# Reading a LysR binding site, swap by swap

An arginine stands near the start of the target chain, a positive charge flanked by leucines. It belongs to a LysR substrate-binding domain-containing protein from Pseudomonadota, and facing it is a 63-residue minibinder with two helices.

Target: MALRLTRPEEPNDVVRKIGHIPYALHASPNYTFFDSPDRWAFIVYDAQFVDLPQQQWLLNIAGERRIGCDLSDVSSQLVVACSGAGIAGSPRFLGDAQPGLKRIEYDGAPFSRDVWLVVHHDLKRSVPIRAVMDFLTHTSKSVRL

Starting binder: NEESEEAEALKQLFKKAMMAIIEMDPKEQQGDNEEEIEEIEEEMERLLRELRKRIMKMLKRSQ

Computed backbone of the complex, before any changes:
């Protein structure tokens, strides 16, 4: 039993979409250009990560605006945003948990990543497995991520 | 209270499992990360096993 952000294509596995992770933009309220969206500098993944959906989402929001910093992981990106260096994109529950950040609005569509539960075919009818599927589906809908 | 603490523990285990797959995502695009990916997968599987144990224990107590 495993979780994935991309639908697996294994022949003996059953997959269930149990929910999604919403993403948001966050910045320090002390960021110099917090209230100046045309001057925002974005904290993104390194250029090698062009195929990550969250990187594509960030770069699409940024448009012609400045890339202020690039880092290989979202935790480091959030730390840099806390220092007031620019705008970070992250899973909403991670960014909202940072006391030094505020969620900010942006012009564009909402973004999320689908969450898939992967179960071996032989176990799909197991009572313990079905109980976990039901809990995770309920938790994803009723508890804000 | 015990019921509220158990619900919070399940929520934290689920969030930790979610953090594991979020961390793994970019590493799968980098070369030479097989050991790191395997370690993250093992931790996620451990968290899901613990989650399962707690859910099943909770369901038995409601009977």
């Amino acid at each position: 039993m495993a979780l994935r952000l991309t639908r697996p294509e294994e022949p003996n596995d059953v997959v269930r979409k149990i929910g999604h992770i919403p993403y948001a933009l966050h910045a320090s309220p002390n960021y110099t250009f917090f209230d100046s969206p045309d001057r925002w500098a974005f904290i993104v993944y390194d250029a090698q990560f062009v195929d990550l959906p969250q990187q594509q989402w960030l770069l699409n929001i940024a448009g012609e605006r400045r890339i202020g910093c690039d880092l290989s992981d979202v935790s480091s990106q959030l730390v840099v945003a806390c220092s007031g260096a620019g705008i970070a994109g992250s899973p909403r529950f991670l960014g909202d948990a940072q006391p030094g950040l505020k969620r900010i609005e942006y012009d564009g569509a909402p973004f999320s990543r689908d969450v898939w539960l992967v179960v071996h075919h032989d176990l799909k009818r197991s009572v313990p497995i079905r109980a976990v599927m039901d809990f995770l589906t309920h938790t994803s809908k009723s508890v804000r991520l | 209270n015990e019921e509220s603490e158990e619900a919070e523990a399940l929520k934290q285990l689920f969030k930790k499992a979610m953090m594991a797959i979020i961390e793994m995502d970019p590493k799968e695009q980098q070369g030479d990360n097989e050991e790191e990916i395997e370690e993250i997968e093992e931790e996620m599987e451990r968290l899901l096993r613990e989650l399962r144990k707690r859910i099943m224990k909770m369901l038995k107590r409601s009977q």

All structures and binding outcomes here are computational estimates, and none has been measured. Each step makes swaps in the template, the best binder so far, and is compared with it.

## 1. What does I22V/Q30H do?

Binder Ile22, in the first helix, touches target Ile21, Pro91 and Phe93. Gln30, in the binder's loop, rests against target Phe49.

Prediction: The modelled interface improves, making this the template. Val22 keeps only target Pro91, while binder Met18 gains target Phe93 and Leu145. His30 adds hydrogen bonds to target Gln48. Either swap could be responsible.

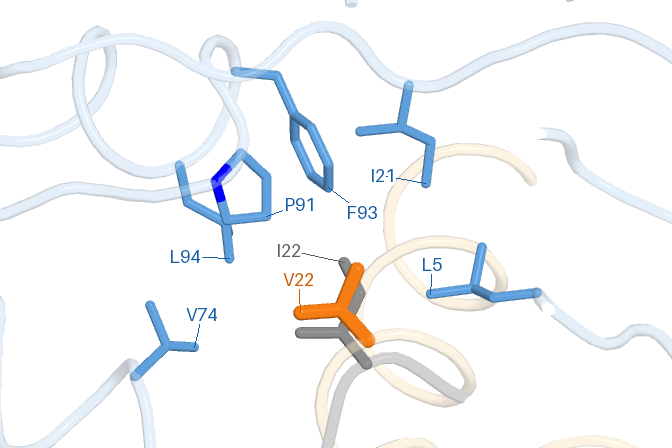
I22V near target Ile21, Pro91 and Phe93, with the old side chain gray, the new one orange and target residues blue. Throughout, dashed lines are the polar contacts of just the one model drawn; the text goes by what most predictions agree on, which may be fewer bonds.

## 2. How does I21D/M24D fare?

Binder Ile21 lies against target Leu3, Arg4, Leu5 and Val115, and binder Met24 leans on that arginine.

Prediction: Predicted affinity is much lower. Asp21 forms a salt bridge with target Arg113, but Asp24 finds no stable partner and the binder shifts. The bridge probably cannot repay the lost hydrophobic packing.

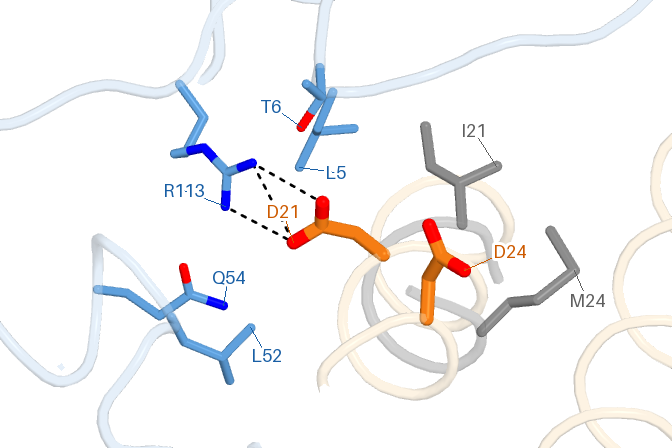
I21D/M24D near target Leu5 and Arg113, with the old binder overlaid on the new pose.

## 3. What comes of F14Y/Q29E?

Binder Phe14 sits among target Leu136, Thr139, Ser140, Val143 and Leu145. Binder Gln29 touches target Leu52.

Prediction: The pair is predicted to weaken binding. Tyr14 keeps the same neighbors, while Glu29 lands near the like charge of target Asp51. Repulsion may be the cost, or a hydroxyl in largely greasy surroundings.

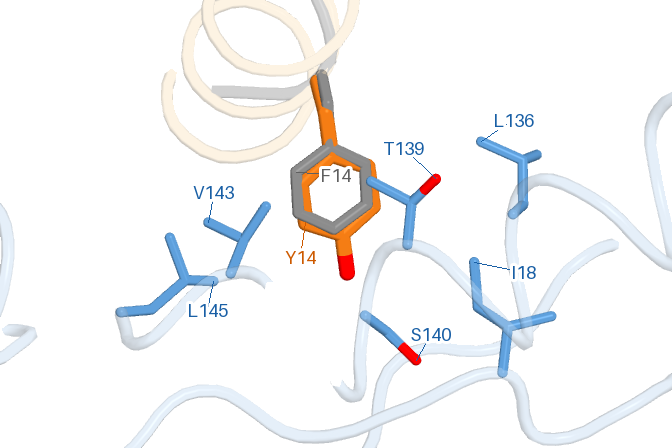
F14Y among target Leu136, Thr139, Val143 and Leu145.

## 4. What about L48F/I55L?

In the binder's second helix, Leu48 touches target Met1, and Ile55 meets target Ala131, Val132 and Phe135.

Prediction: These swaps are predicted to be beneficial and join the template. Phe48 spreads across target Met1, Ala2, Leu3 and Val132, while Leu55 keeps its predecessor's partners. The ring's wider reach is a plausible reason, though it is not tested alone.

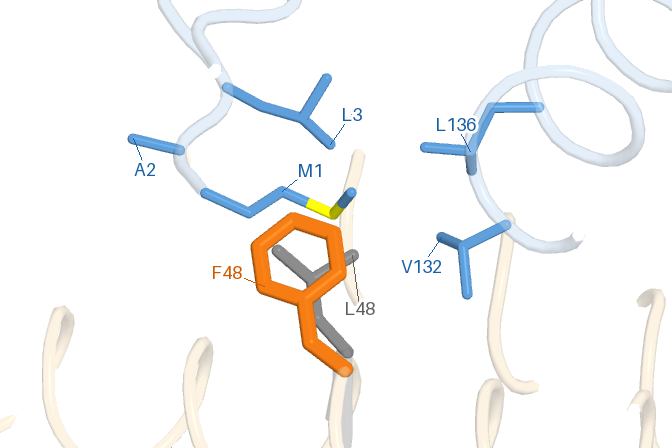
L48F beside target Met1, Ala2, Leu3 and Val132.

## 5. Does H30M matter?

Binder His30 lies against target Gln48 and Phe49.

Prediction: The swap is predicted to be neutral, so the template stays. Met30 touches the same residues, which suggests that this contact needs no imidazole ring.

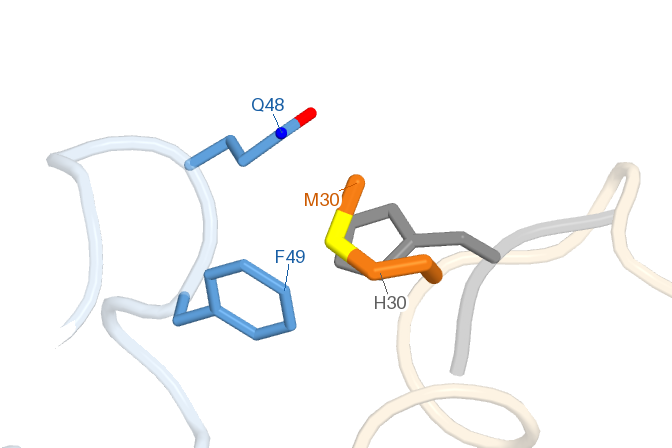
H30M beside target Gln48 and Phe49.

## 6. Where does A17L/F48L lead?

Binder Ala17 only grazes target Leu3, while binder Phe48 spans target Met1, Ala2, Leu3 and Val132.

Prediction: Predicted affinity is about level, and neither swap is kept. Leu48 retreats to target Met1 as Leu17 settles against target Leu3. One may offset the other, or the ring may matter less than step 4 suggested.

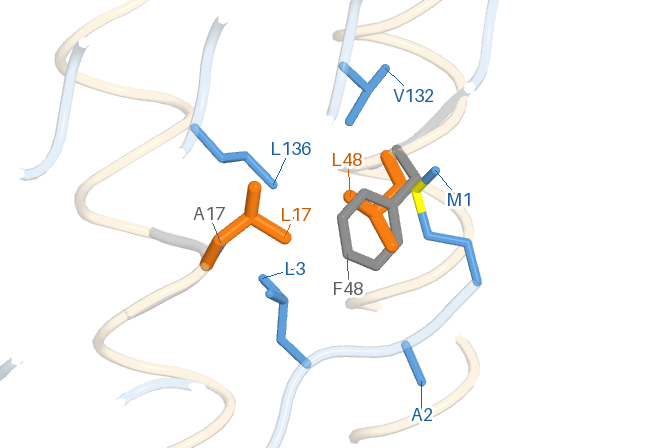
A17L/F48L around target Met1, Leu3 and Val132.

## 7. What follows from M24D/E28D?

Binder Met24 and Glu28 both rest against target Arg4, with Glu28 forming a salt bridge.

Prediction: The modelled interface deteriorates sharply. The variant cannot be placed reliably, so its contacts are unknown. Aspartate may be too short to do either job. M24D also featured in step 2, making it a suspect, but never appears alone.

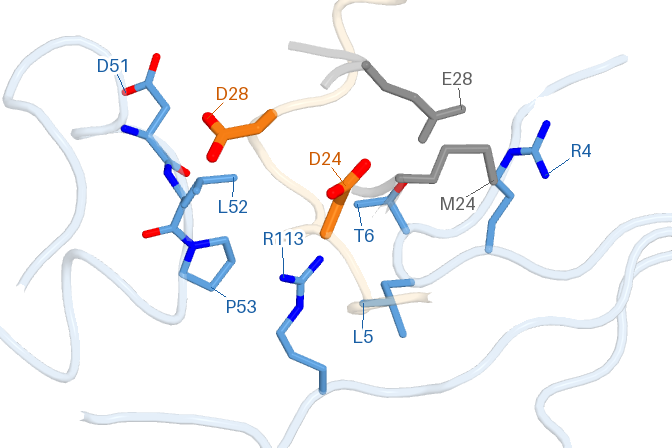
M24D/E28D near target Arg4, with the variant overlaid on the earlier design's pose.

## 8. How does L10Y/K15N play out?

Binder Leu10 contacts target Phe135, and binder Lys15 brushes target Phe93 and Val143.

Prediction: This pair is predicted to be harmful. Tyr10 still meets target Phe135, but binder Phe14 loses it, and Asn15 only skims target Phe93. The bulkier tyrosine may disturb nearby packing, or asparagine may suit the nonpolar surface poorly.

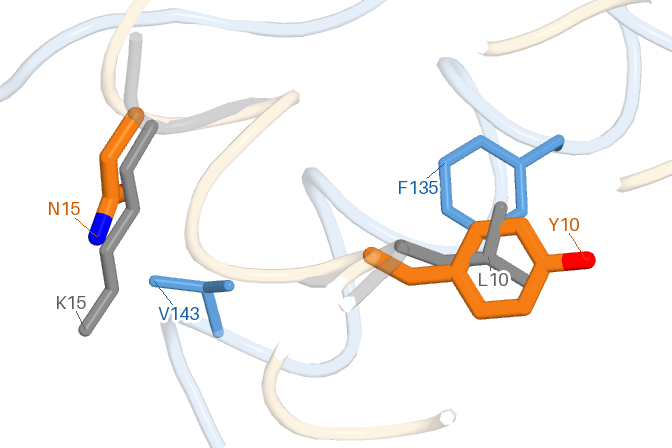
L10Y/K15N near target Phe135 and Val143.

## 9. What happens with F14V/P26S?

Binder Phe14 reaches from target Phe135 to Leu145. Binder Pro26 nestles against target Tyr45, Phe49 and Leu52.

Prediction: Predicted affinity drops. Val14 falls short of target Ser140, Val143 and Leu145, and Ser26 makes only glancing contact with the proline's partners. Both swaps remove nonpolar surface, so both may contribute.

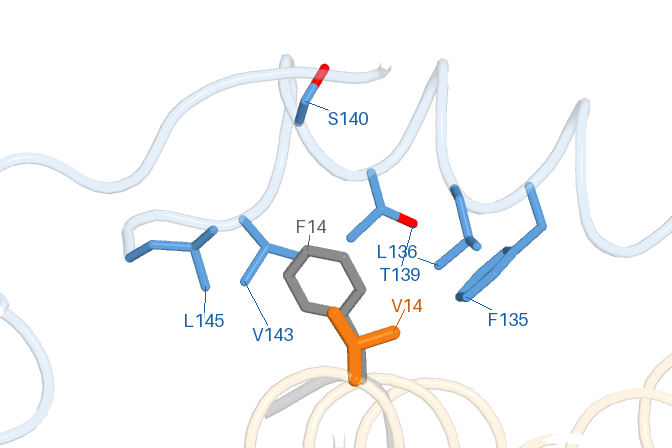
F14V facing target Phe135, Leu136, Val143 and Leu145.

## 10. What is the effect of M56F?

Binder Met56, late in the second helix, touches target Val127 and Pro128.

Prediction: The swap is predicted to be deleterious. Phe56 makes no lasting contact, and neighboring Leu55 loses target Ala131. A flexible chain can apparently follow this surface where a rigid ring cannot.

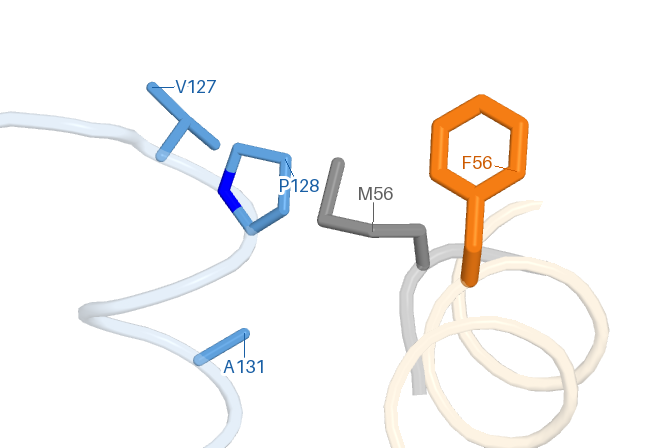
M56F near target Val127, Pro128 and Ala131.

## 11. What does K15F change?

Binder Lys15 makes only light contact with target Phe93 and Val143.

Prediction: K15F is predicted to strengthen binding and enters the template. Phe15 fits against target Phe93, Val143 and Leu145. This lone swap earns the credit, probably by covering a hydrophobic patch that lysine, like the asparagine of step 8, leaves largely bare.

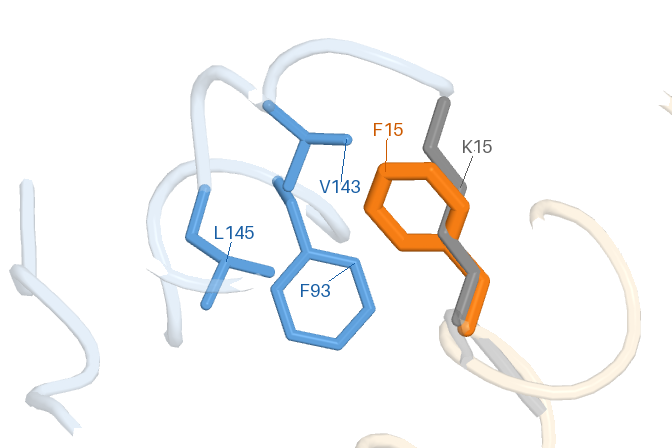
K15F beside target Phe93, Val143 and Leu145.

## 12. Does I21L make a difference?

Binder Ile21 contacts target Leu3, Leu5 and Val115.

Prediction: The modelled interface is about as good, and Ile21 stays. Leu21 keeps those partners and adds target Arg4, while binder Met18 loses target Val115. Either branching pattern seems to fit.

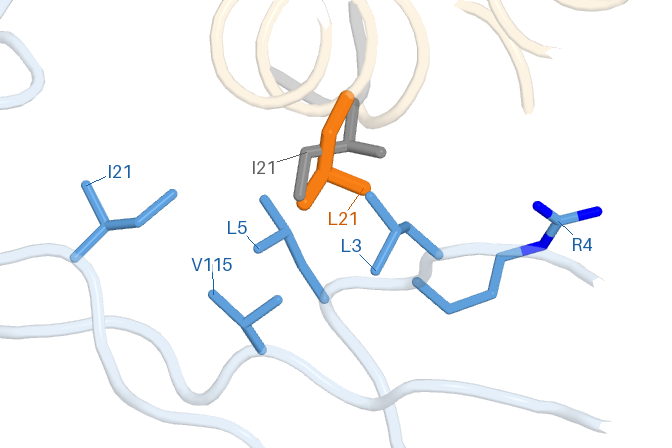
I21L among target Leu3, Arg4, Leu5 and Val115.

## 13. And I21L/L59R?

The same swap, facing target Leu3, Leu5 and Val115, now accompanies one at binder Leu59, which has no consistent target partner.

Prediction: The combination is predicted to be harmless, but is not adopted. Leu21 behaves as before, and Arg59 reaches target Val127. That peripheral contact seems to add little.

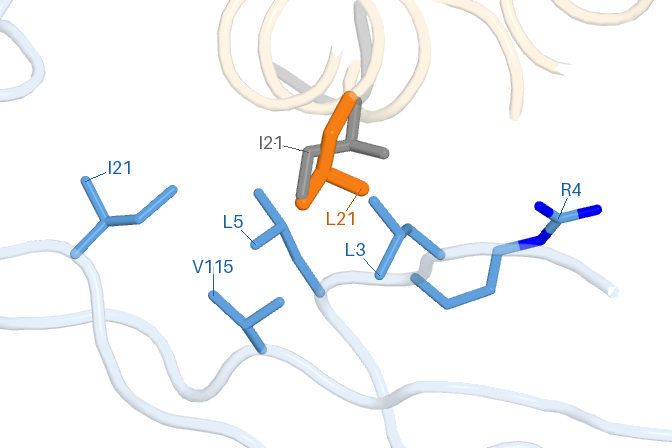
I21L with target Leu3, Leu5 and Val115.

## 14. What results from L10W/D25Y?

Binder Leu10 touches target Phe135. Binder Asp25 rests on target Leu5, hydrogen-bonds to target Gln54 and forms a salt bridge with target Arg113.

Prediction: Predicted affinity falls steeply. Tyr25 touches target Leu5, Thr6, Leu52, Pro53 and Arg113 but makes neither polar bond, a likely cause. Trp10 may share the blame: it keeps target Phe135 while binder Phe14 loses it, as in step 8.

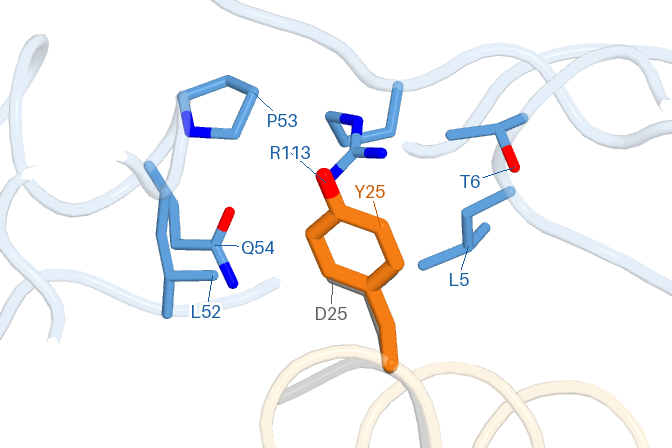
D25Y near target Leu5, Gln54 and Arg113.

## 15. Does R52K change anything?

Binder Arg52 lies along target Pro128 and Val132.

Prediction: The swap is predicted to be neutral and is left out. Lys52 keeps the same partners, presumably because both side chains offer a long hydrocarbon stem.

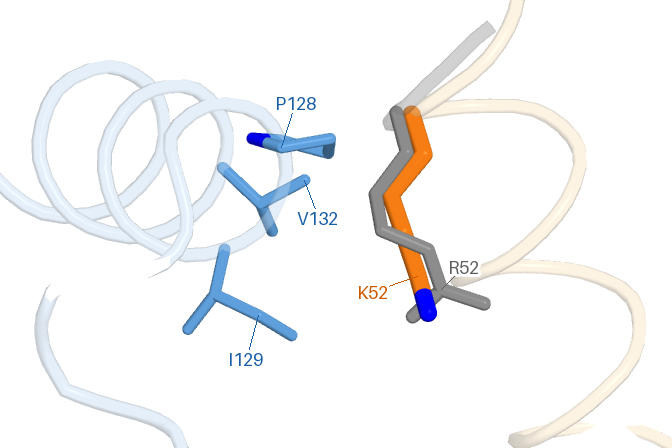
R52K beside target Pro128 and Val132.

## 16. How does E28T/F48V turn out?

Binder Glu28 pairs with target Arg4, and binder Phe48 covers target Met1, Ala2, Leu3 and Val132.

Prediction: The pair is predicted to weaken binding greatly. Thr28 loses hold of the arginine, and Val48 touches only target Met1. Leucine's similar retreat was tolerated in step 6, which points toward the lost salt bridge, although valine is smaller still and has no Leu17 to help.

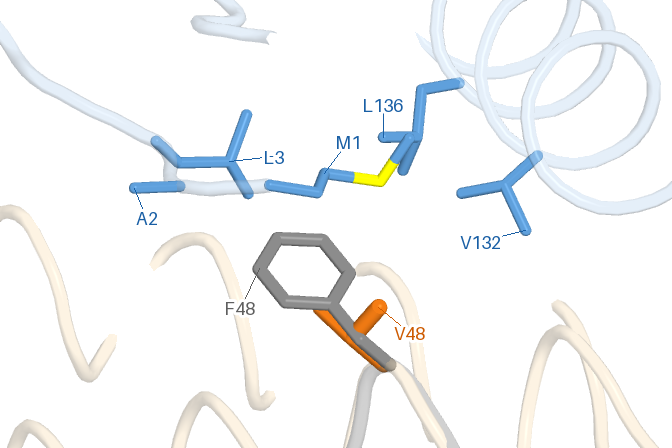
F48V near target Met1, Ala2, Leu3 and Val132.

## 17. What does H30E do?

Binder His30 hydrogen-bonds to the backbone of target Gln48 and touches target Phe49.

Prediction: Predicted affinity hardly moves, so His30 remains. Glu30 also hydrogen-bonds to target Gln48 and meets Phe49. With methionine tolerated too, this loop position looks permissive.

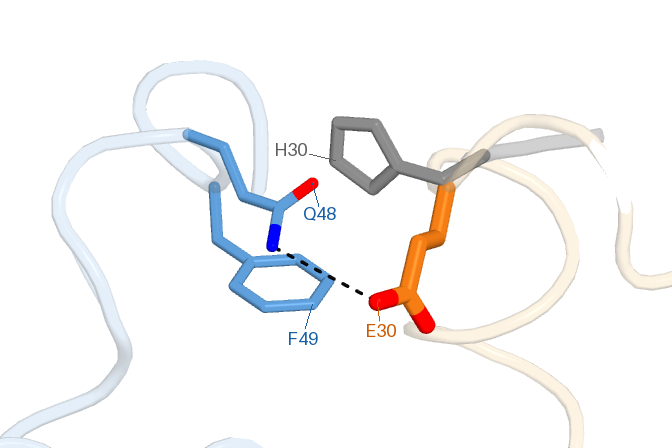
H30E beside target Gln48 and Phe49.

## What this target wants

The best design comes from step 11 and carries K15F/I22V/Q30H/L48F/I55L. Its modelled interface is confident, and its predicted affinity is far higher than the starting binder's.

Final binder: NEESEEAEALKQLFFKAMMAIVEMDPKEQHGDNEEEIEEIEEEMERLFRELRKRLMKMLKRSQ

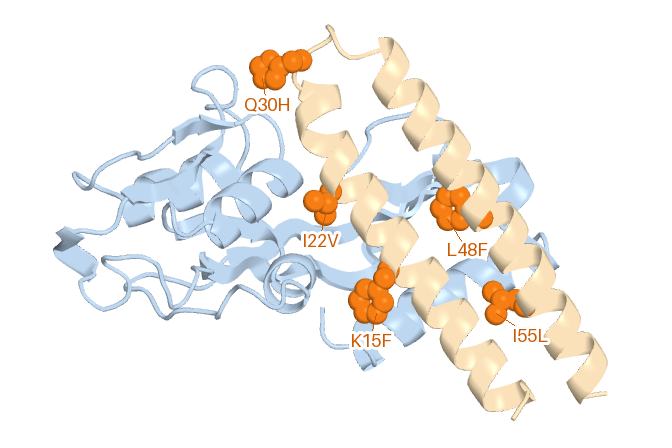
The final complex, with the target pale blue, the binder pale orange and side chains that differ from the start as orange spheres.

The predictions favor a hydrophobic face on the binder's first helix. Phenylalanine at 15, covering target Phe93, Val143 and Leu145, is the clearest gain. They also favor keeping binder Phe14 beside it, isoleucine or leucine at 21, and Pro26 against target Tyr45 and Phe49.

Around target Arg4 and Arg113, the favored arrangement is binder Met24 and Glu28 on the former and Asp25 on the latter. On the second helix, it is Phe48 and Leu55 against the target's N-terminus and Val132 region, with flexible Met56 at target Pro128. Binder positions 30, 52 and 59 tolerate the alternatives tried.

The predictions argue against phenylalanine at binder position 56. Less certainly, because these swaps came in pairs, they disfavor aspartate at 21 or 24, large rings at 10, tyrosine at 14 or 25, shorter side chains at 14 or 28, valine at 48, and an acid at 29 near target Asp51.